# Nanobody substitutions against an HPt domain-containing protein

The target is an HPt domain-containing protein from Leptolyngbya sp. SIO4C1, possibly a single domain of it.

Target sequence: MFQNNSGAGTPPVAQGEAPRFEDITHSIKGSLAGLRKVVKTLHKLGYAEPNDWSQPQPDAQTGKWVIVLIKRSRL

Starting nanobody sequence: QVQLQESGGGLVQPGGSLRLSCAASGFISSRAVLSWVRQAPGEGREWVSSIVVKNGNIYYADSVKGRFTIARDNVKNTLYLLMDSLKSDDTAVYYCARYVVNSLEDEDDYWGQGTQVTVSS

A model of the two together, with the target as the first chain:
């Protein structure tokens, strides 16, 4: 540890913070055609790759479909 | 381009069985969802059953679970629906459909012309 040469007290050493992340879950529900339109739009906007979405899974009662995207986002 | 042709419909008594076929011409993407959808007179379309091609997962609507079986023959490029324990509520035109959701390619939905199933006592 090298010594600081200030007689008026040493400034605190700033500590780096580890990056903090959270997972943001996107769940969208609708017809398969509607979901495709959203996936294509978000790809065109550069938000997500189509392959990053889960395989479609239907609600057996309603027949509507769900796909899920999880993006890790820095706080 | 994909073309879909349904067959195997007909008139059956309650409790009877039918097997529907859907012959596909053209390539079926591994990212496709292959579906049976039905429409009764004066009703909207109702989802019946699907196979997700990539993982082979099979799904049924609650209204047909335990009575209907979906299957696919990859060699013949044919989708089947085996319908058992048919009820009057199953009367409808049955359509075969192909969807692609999470793909880079811009693909339209494809539908067959439908095949009529009539269940009457």
């Amino acid at each position: 540890m090298f010594q600081n040469n200030s007689g008026a007290g040493t400034p605190p050493v700033a500590q780096g913070e580890a990056p903090r992340f959270e997972d943001i879950t996107h769940s969208i529900k609708g017809s398969l055609a509607g979901l495709r339109k959203v996936v294509k739009t978000l790809h065109k906007l550069g938000y997500a790759e189509p392959n990053d979405w889960s395989q479609p899974q239907p609600d057996a009662q309603t027949g509507k479909w769900v796909i899920v995207l999880i993006k890790r986002s820095r706080l | 381009q994909v073309q879909l042709q349904e067959s195997g419909g007909g008139l059956v008594q309650p409790g009877g069985s039918l097997r529907l076929s859907c012959a596909a011409s053209g390539f079926i993407s591994s990212r496709a969802v292959l579906s049976w959808v039905r429409q009764a007179p004066g009703e909207g379309r109702e989802w019946v059953s699907s196979i997700v091609v990539k993982n082979g997962n099979i799904y049924y609507a609650d209204s047909v679970k335990g009575r209907f079986t979906i299957a696919r023959d990859n060699v013949k490029n044919t989708l089947y629906l085996l319908m058992d324990s048919l009820k009057s509520d199953d009367t409808a035109v049955y359509y075969c459909a192909r969807y692609v959701v999470n793909s880079l390619e811009d693909e339209d939905d494809y539908w067959g012309q439908g095949t009529q199933v009539t269940v009457s006592s």

All structures and binding effects described here are computed predictions, not laboratory measurements.

## 1. What do Val52 to Ser, Val101 to Phe, Ser103 to Met and Asp109 to Trp do to the binder?

Together they are predicted to be severely damaging, so the start remains the running best. There, with chains numbered sequentially, CDR3's Val101 nestles among target Leu32, Leu35, Pro56 and Ile67, and Asp109 forms a salt bridge with target Arg36. Val52 in CDR2 and Ser103 in CDR3 only graze the target. The variant cannot be placed reliably, perhaps through crowding or the lost charge, but no substitution can be singled out.

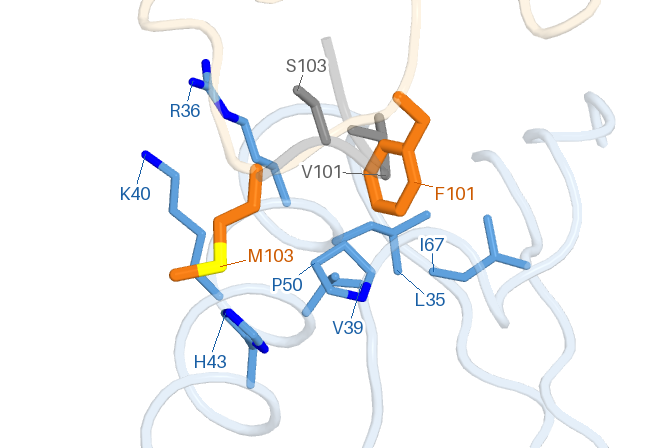
Val101 to Phe and Ser103 to Met, old side chains gray and new orange, with target residues including Leu35, Pro50 and Ile67 in blue. These views use one predicted model apiece and draw its polar contacts as dashes; the text counts only contacts that most of the models share.

## 2. How does Ser50 to Met fare?

It is predicted to be highly damaging. The small CDR2 serine rests against target Trp65, and with methionine no dependable binding position emerges. Although methionine often suits aromatic neighbors, there may be too little room here.

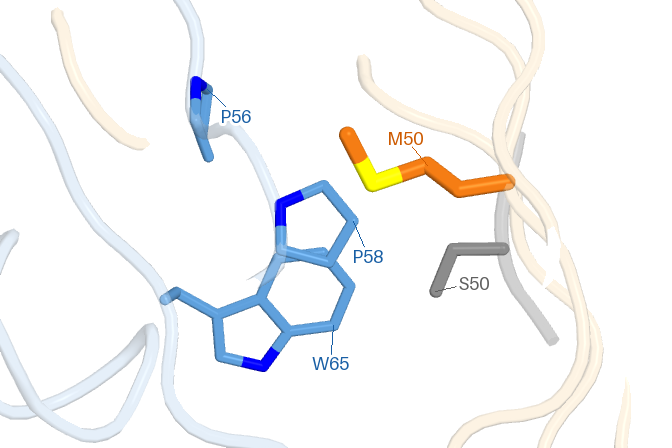
Ser50 to Met, with target Pro56, Pro58 and Trp65.

## 3. What follows from Ser103 to Trp?

The predicted effect is very damaging. Ser103 in CDR3 only brushes target Pro50, yet tryptophan leaves the complex uncertain. Light contact need not mean space for a large ring.

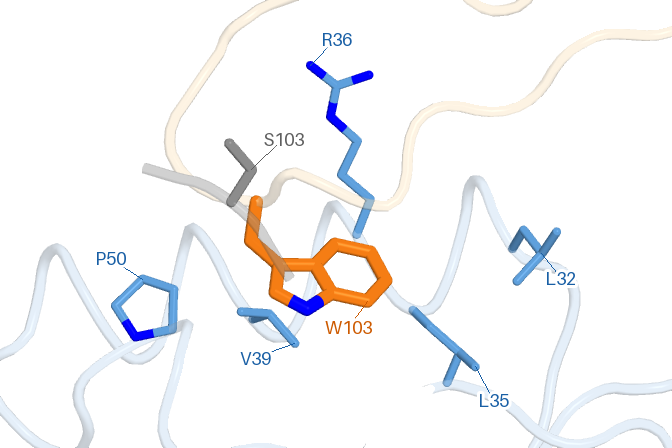
Ser103 to Trp, with target Leu35, Arg36, Val39 and Pro50.

## 4. What about Ser50 to Pro, Asn102 to His, Glu107 to Asp and Asp109 to Arg?

This variant is predicted to be damaging, with no trustworthy placement. In the running best, CDR3's Asn102 hydrogen-bonds to the backbone of target Trp53, while Glu107 has no steady partner. Arginine at 109 might repel target Arg36, and proline might distort CDR2 beside target Trp65, but these effects cannot be separated.

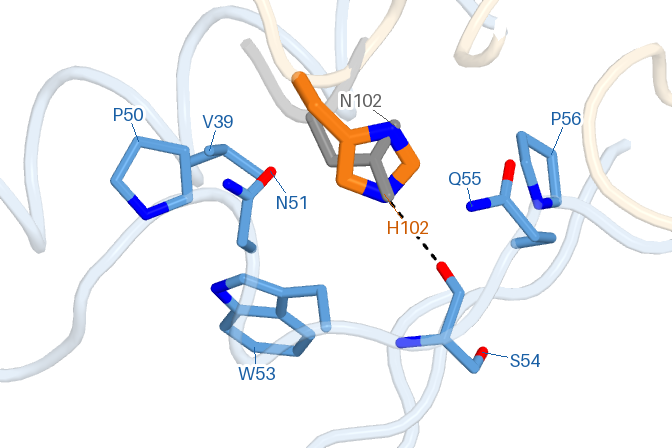
Asn102 to His, with target Val39, Trp53, Ser54 and Gln55.

## 5. How does Glu107 to Trp compare?

The prediction is that it is damaging, and the binding arrangement becomes unclear. Since this CDR3 glutamate has no consistent target contact in the running best, contacts do not explain the result.

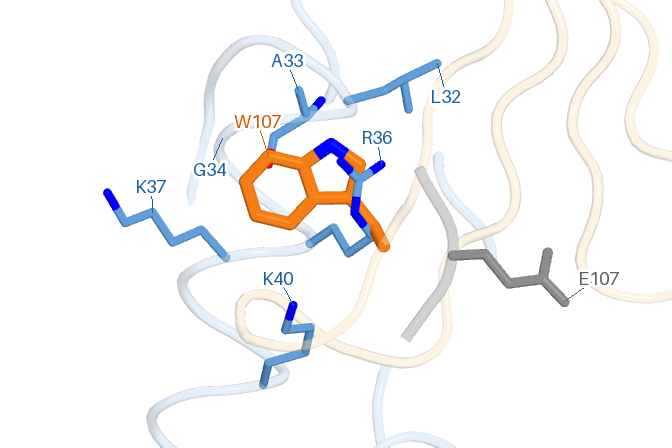
Glu107 to Trp, laid onto the earlier design's pose, with target Arg36, Lys37 and Lys40.

## 6. What comes of Val100 to Asp?

This substitution is predicted to be damaging. Val100 in CDR3 hydrogen-bonds to target Arg36 through its backbone, which aspartate could also do, yet the variant finds no convincing position. The valine side chain may help shape the loop.

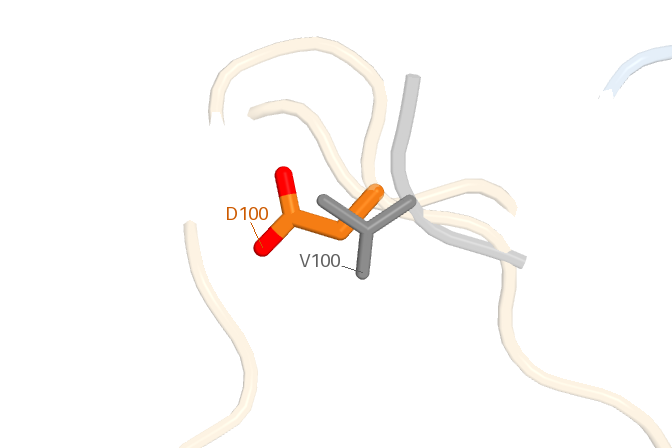
Val100 to Asp, with no target residue close enough to draw.

## 7. What does Glu107 to Val do?

Valine is predicted to be severely damaging, leaving the complex unresolved. Again, no lost contact accounts for it. Both hydrophobic replacements fare poorly, so CDR3 may benefit from negative charge near the target's basic helix.

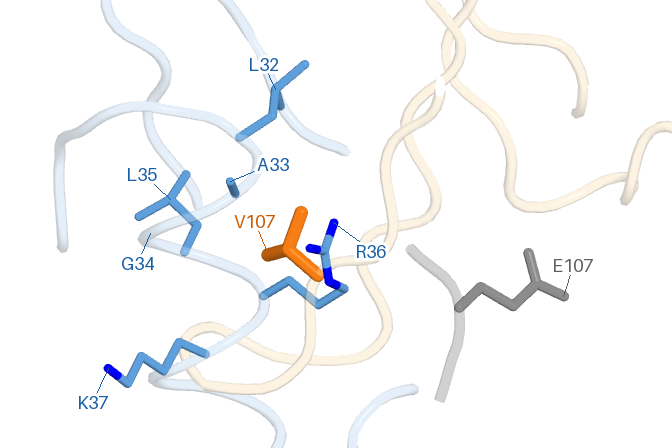
Glu107 to Val, laid onto the earlier design's pose, with target Ala33, Arg36 and Lys37.

## 8. How do Lys54 to Glu, Tyr99 to Phe, Asp106 to Lys and Asp108 to Ala fare?

The set is predicted to be highly damaging and has no reliable docking. Beforehand, CDR2's Lys54 lies against target Gln55. In CDR3, Tyr99 meets target Leu32, Asp108 skims target Arg36, and Asp106 has no stable contact. Removing acids from CDR3 could matter near Arg36, though nothing isolates that cause.

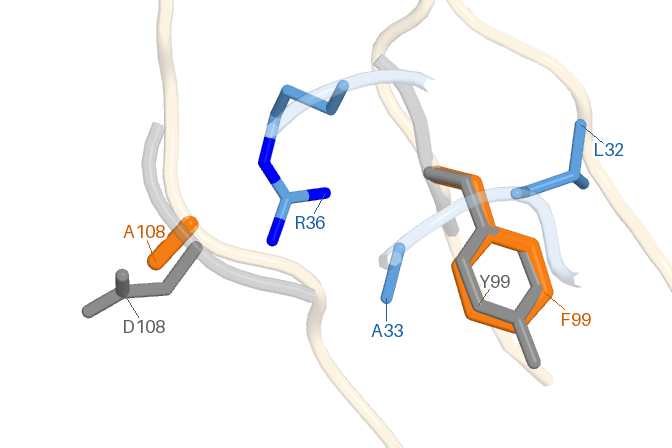
Tyr99 to Phe and Asp108 to Ala, laid onto the earlier design's pose, with target Leu32, Ala33 and Arg36.

## 9. What happens with Tyr59 to Lys, Val101 to Leu, Glu107 to Arg and Asp108 to Glu?

In prediction they are very damaging, and the binder's position is uncertain. CDR2 gives up the Tyr59 ring that lies on target Pro58, while CDR3 lengthens residues 101 and 108 and reverses the charge at 107. Any of these could contribute.

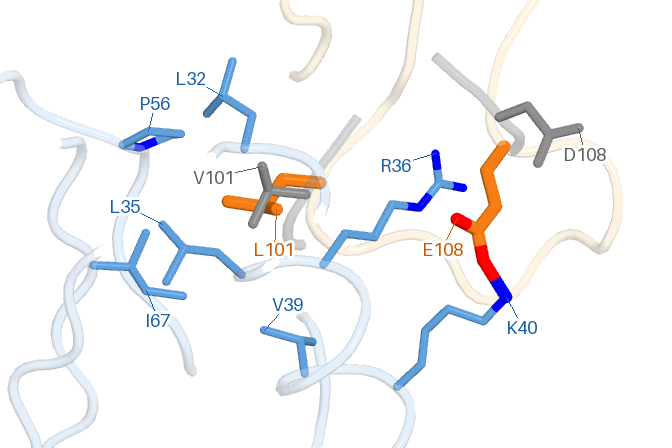
Val101 to Leu and Asp108 to Glu, with target Leu32, Leu35, Arg36 and Lys40.

## 10. What is the effect of Arg31 to Gly?

It is predicted to be advantageous, and this variant becomes the running best. Arg31 in CDR1 hydrogen-bonds to target Asn51, whereas glycine makes no lasting contact. That bond appears dispensable, but its loss does not explain the gain.

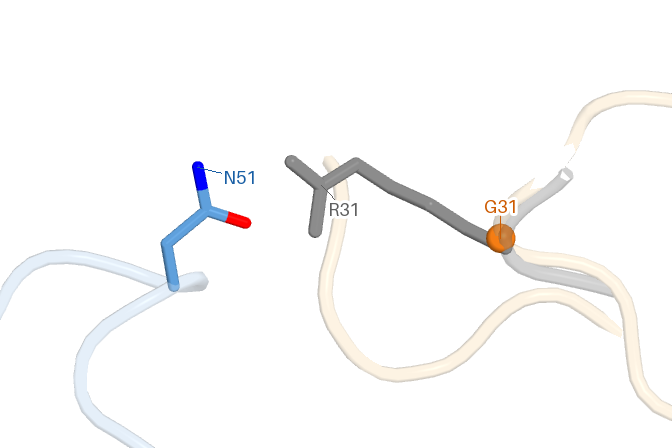
Arg31 to Gly, with target Asn51.

## 11. How does Asn102 to Leu fare?

Leucine is predicted to be advantageous and is carried forward with Gly31. In the preceding design, Asn102 hydrogen-bonds to the backbone of target Trp53 and Ser54. Leucine instead settles against target Val39, Trp53 and Gln55, while its CDR3 neighbor Val101 loses touch with target Ile67. This partly hydrophobic patch seems to reward nonpolar packing over those hydrogen bonds.

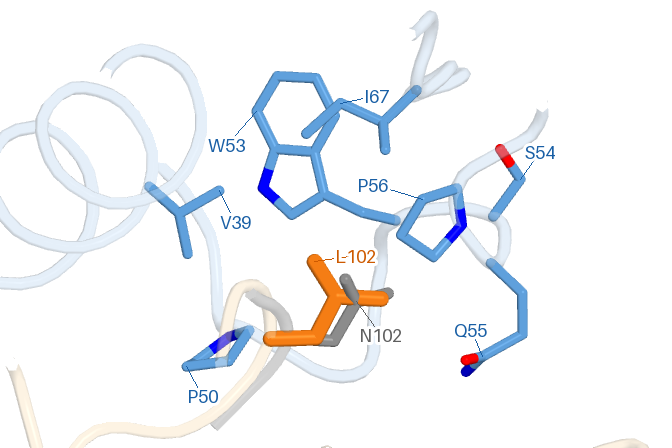
Asn102 to Leu, with target Val39, Trp53, Ser54 and Gln55.

## 12. What do Ser50 to Asp, Tyr59 to Lys, Leu102 to Ile and Glu107 to Met do?

They are predicted to be severely damaging, yielding no credible complex. In the running best, Glu107 now forms a salt bridge with target Lys40, which methionine cannot make. The variant also puts charge beside target Trp65, removes the ring against target Gln57 and Pro58, and shifts the branching at 102. Their separate effects are unknown.

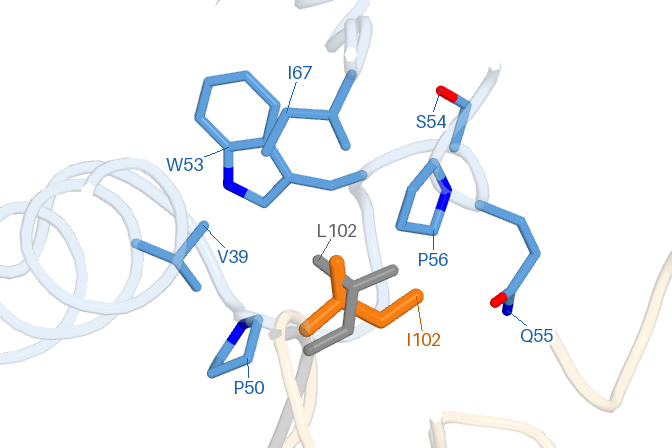
Leu102 to Ile, with target Val39, Trp53 and Gln55.

## 13. What about Gly31 to Arg, Val33 to Ile, Val52 to Arg and Tyr99 to Ser?

The combination is predicted to be advantageous and becomes the running best. In CDR1, the longer Ile33 keeps valine's contacts with target Leu32 and Trp65 and also reaches Pro56, while the restored Arg31 has no steady partner. Where Val52 simply rests on target Gln55, arginine hydrogen-bonds to it and to the Pro56 backbone. Ser99, like tyrosine, touches target Leu32.

Elsewhere, binder Asp108 gains salt bridges with target Arg36 and Lys40, and the backbone of binder Ser103 bonds to Arg36. Binder Trp47, Lys54 and Tyr59 lose contact with target Ala60, Gln55 and Gln57, respectively. The additions plausibly outweigh the losses, but no single substitution can take the credit.

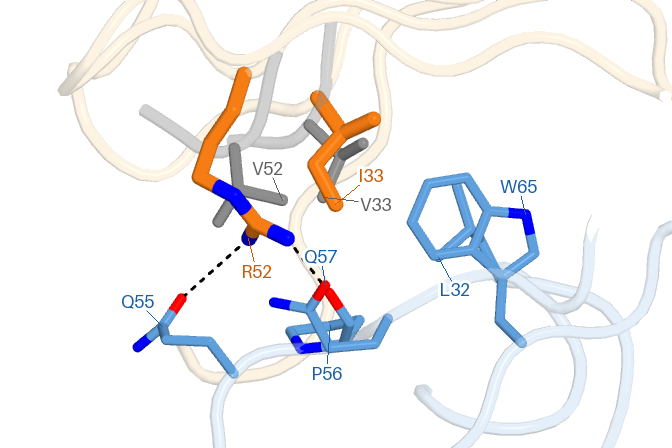
Val33 to Ile and Val52 to Arg, with target Leu32, Gln55, Pro56 and Trp65.

## 14. What follows from Val101 to Tyr?

Tyrosine is predicted to be highly damaging. It keeps valine's contacts with target Leu35 and Pro56 and trades Leu32 for Arg36 and Ile67. Binder Asp109 regains its salt bridge with Arg36, but Ile33 loses target Pro56, and Leu102 loses target Trp53 and Gln55. The bulky ring probably disrupts its neighbors' packing.

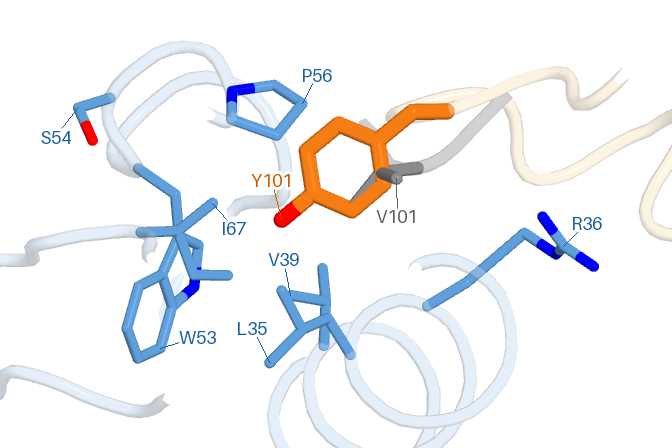
Val101 to Tyr, with target Leu35, Arg36, Pro56 and Ile67.

## 15. How do Tyr59 to Trp, Asp106 to Arg, Glu107 to Tyr and Asp109 to Glu compare?

They are predicted to be very damaging, with no dependable placement. In the running best, Tyr59 meets target Pro58 and Asp109 meets target Ala33. The backbone of Asp106 bonds to target Arg36, which Glu107 only grazes. A larger CDR2 ring or a less acidic CDR3 could be responsible.

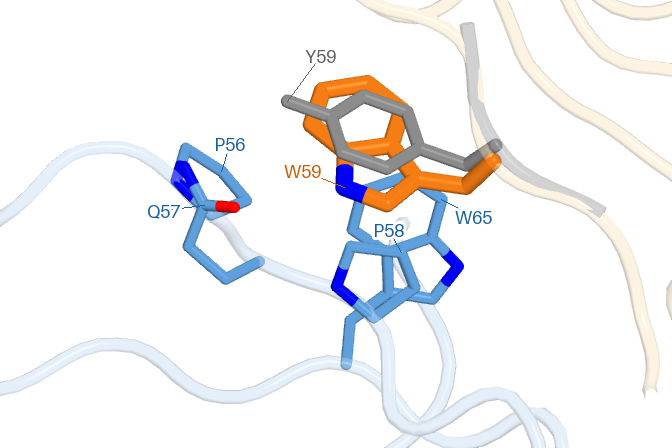
Tyr59 to Trp, laid onto the earlier design's pose, with target Gln57, Pro58 and Trp65.

## 16. What comes of Ser50 to Ile, Tyr59 to Trp, Leu102 to His and Asp109 to Met?

The predicted result is severely damaging, and the complex is poorly defined. CDR2 gains bulk beside target Trp65 and Pro58. CDR3 loses an acid, and a more polar ring replaces the leucine lying against target Val39, Trp53, Gln55 and Pro56. Poor fit is plausible, though its source is unresolved.

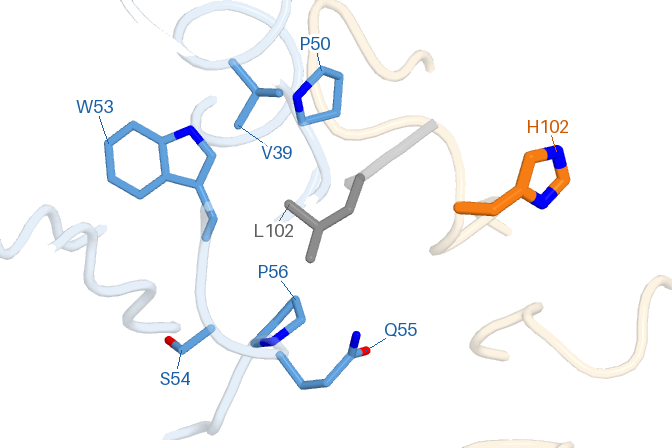
Leu102 to His, laid onto the earlier design's pose, with target Val39, Trp53, Gln55 and Pro56.

## What this target wants from a binder

Variant 13 is the best overall, predicted to be far better than the start. Its net substitutions are Val33 to Ile, Val52 to Arg, Tyr99 to Ser and Asn102 to Leu.

Final sequence: QVQLQESGGGLVQPGGSLRLSCAASGFISSRAILSWVRQAPGEGREWVSSIRVKNGNIYYADSVKGRFTIARDNVKNTLYLLMDSLKSDDTAVYYCARSVVLSLEDEDDYWGQGTQVTVSS

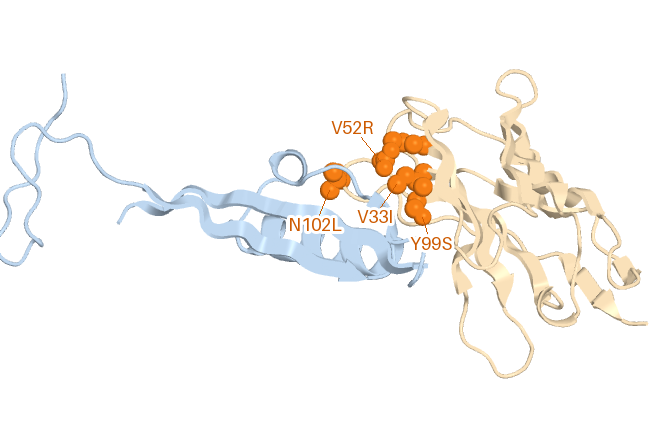
The whole final complex, target pale blue and binder pale orange, with side chains that differ from the start as orange spheres.

The predictions favor moderately sized aliphatic side chains in CDR3: Val101 against target Leu32, Leu35 and Pro56, and Leu102 against target Val39 and Trp53. They also favor an acidic stretch in that loop, with Asp108 pairing with target Arg36 and Lys40 while the loop's backbone bonds to Arg36.

Around target Gln55, Pro56 and Trp65, the favored binder combines a small Ser50, a hydrophobic Ile33 and a hydrogen-bonding Arg52, the latter two tested only within a group. Aromatic Tyr59 and framework Trp47 cover target Pro58, framework Asp62 makes a backbone bond with target Ala60, and Leu104 meets target His43 and Pro50, though none of these is varied alone.

The predictions argue against added bulk at binder positions 50, 101 and 103, aspartate at 100, and hydrophobic replacements for Glu107.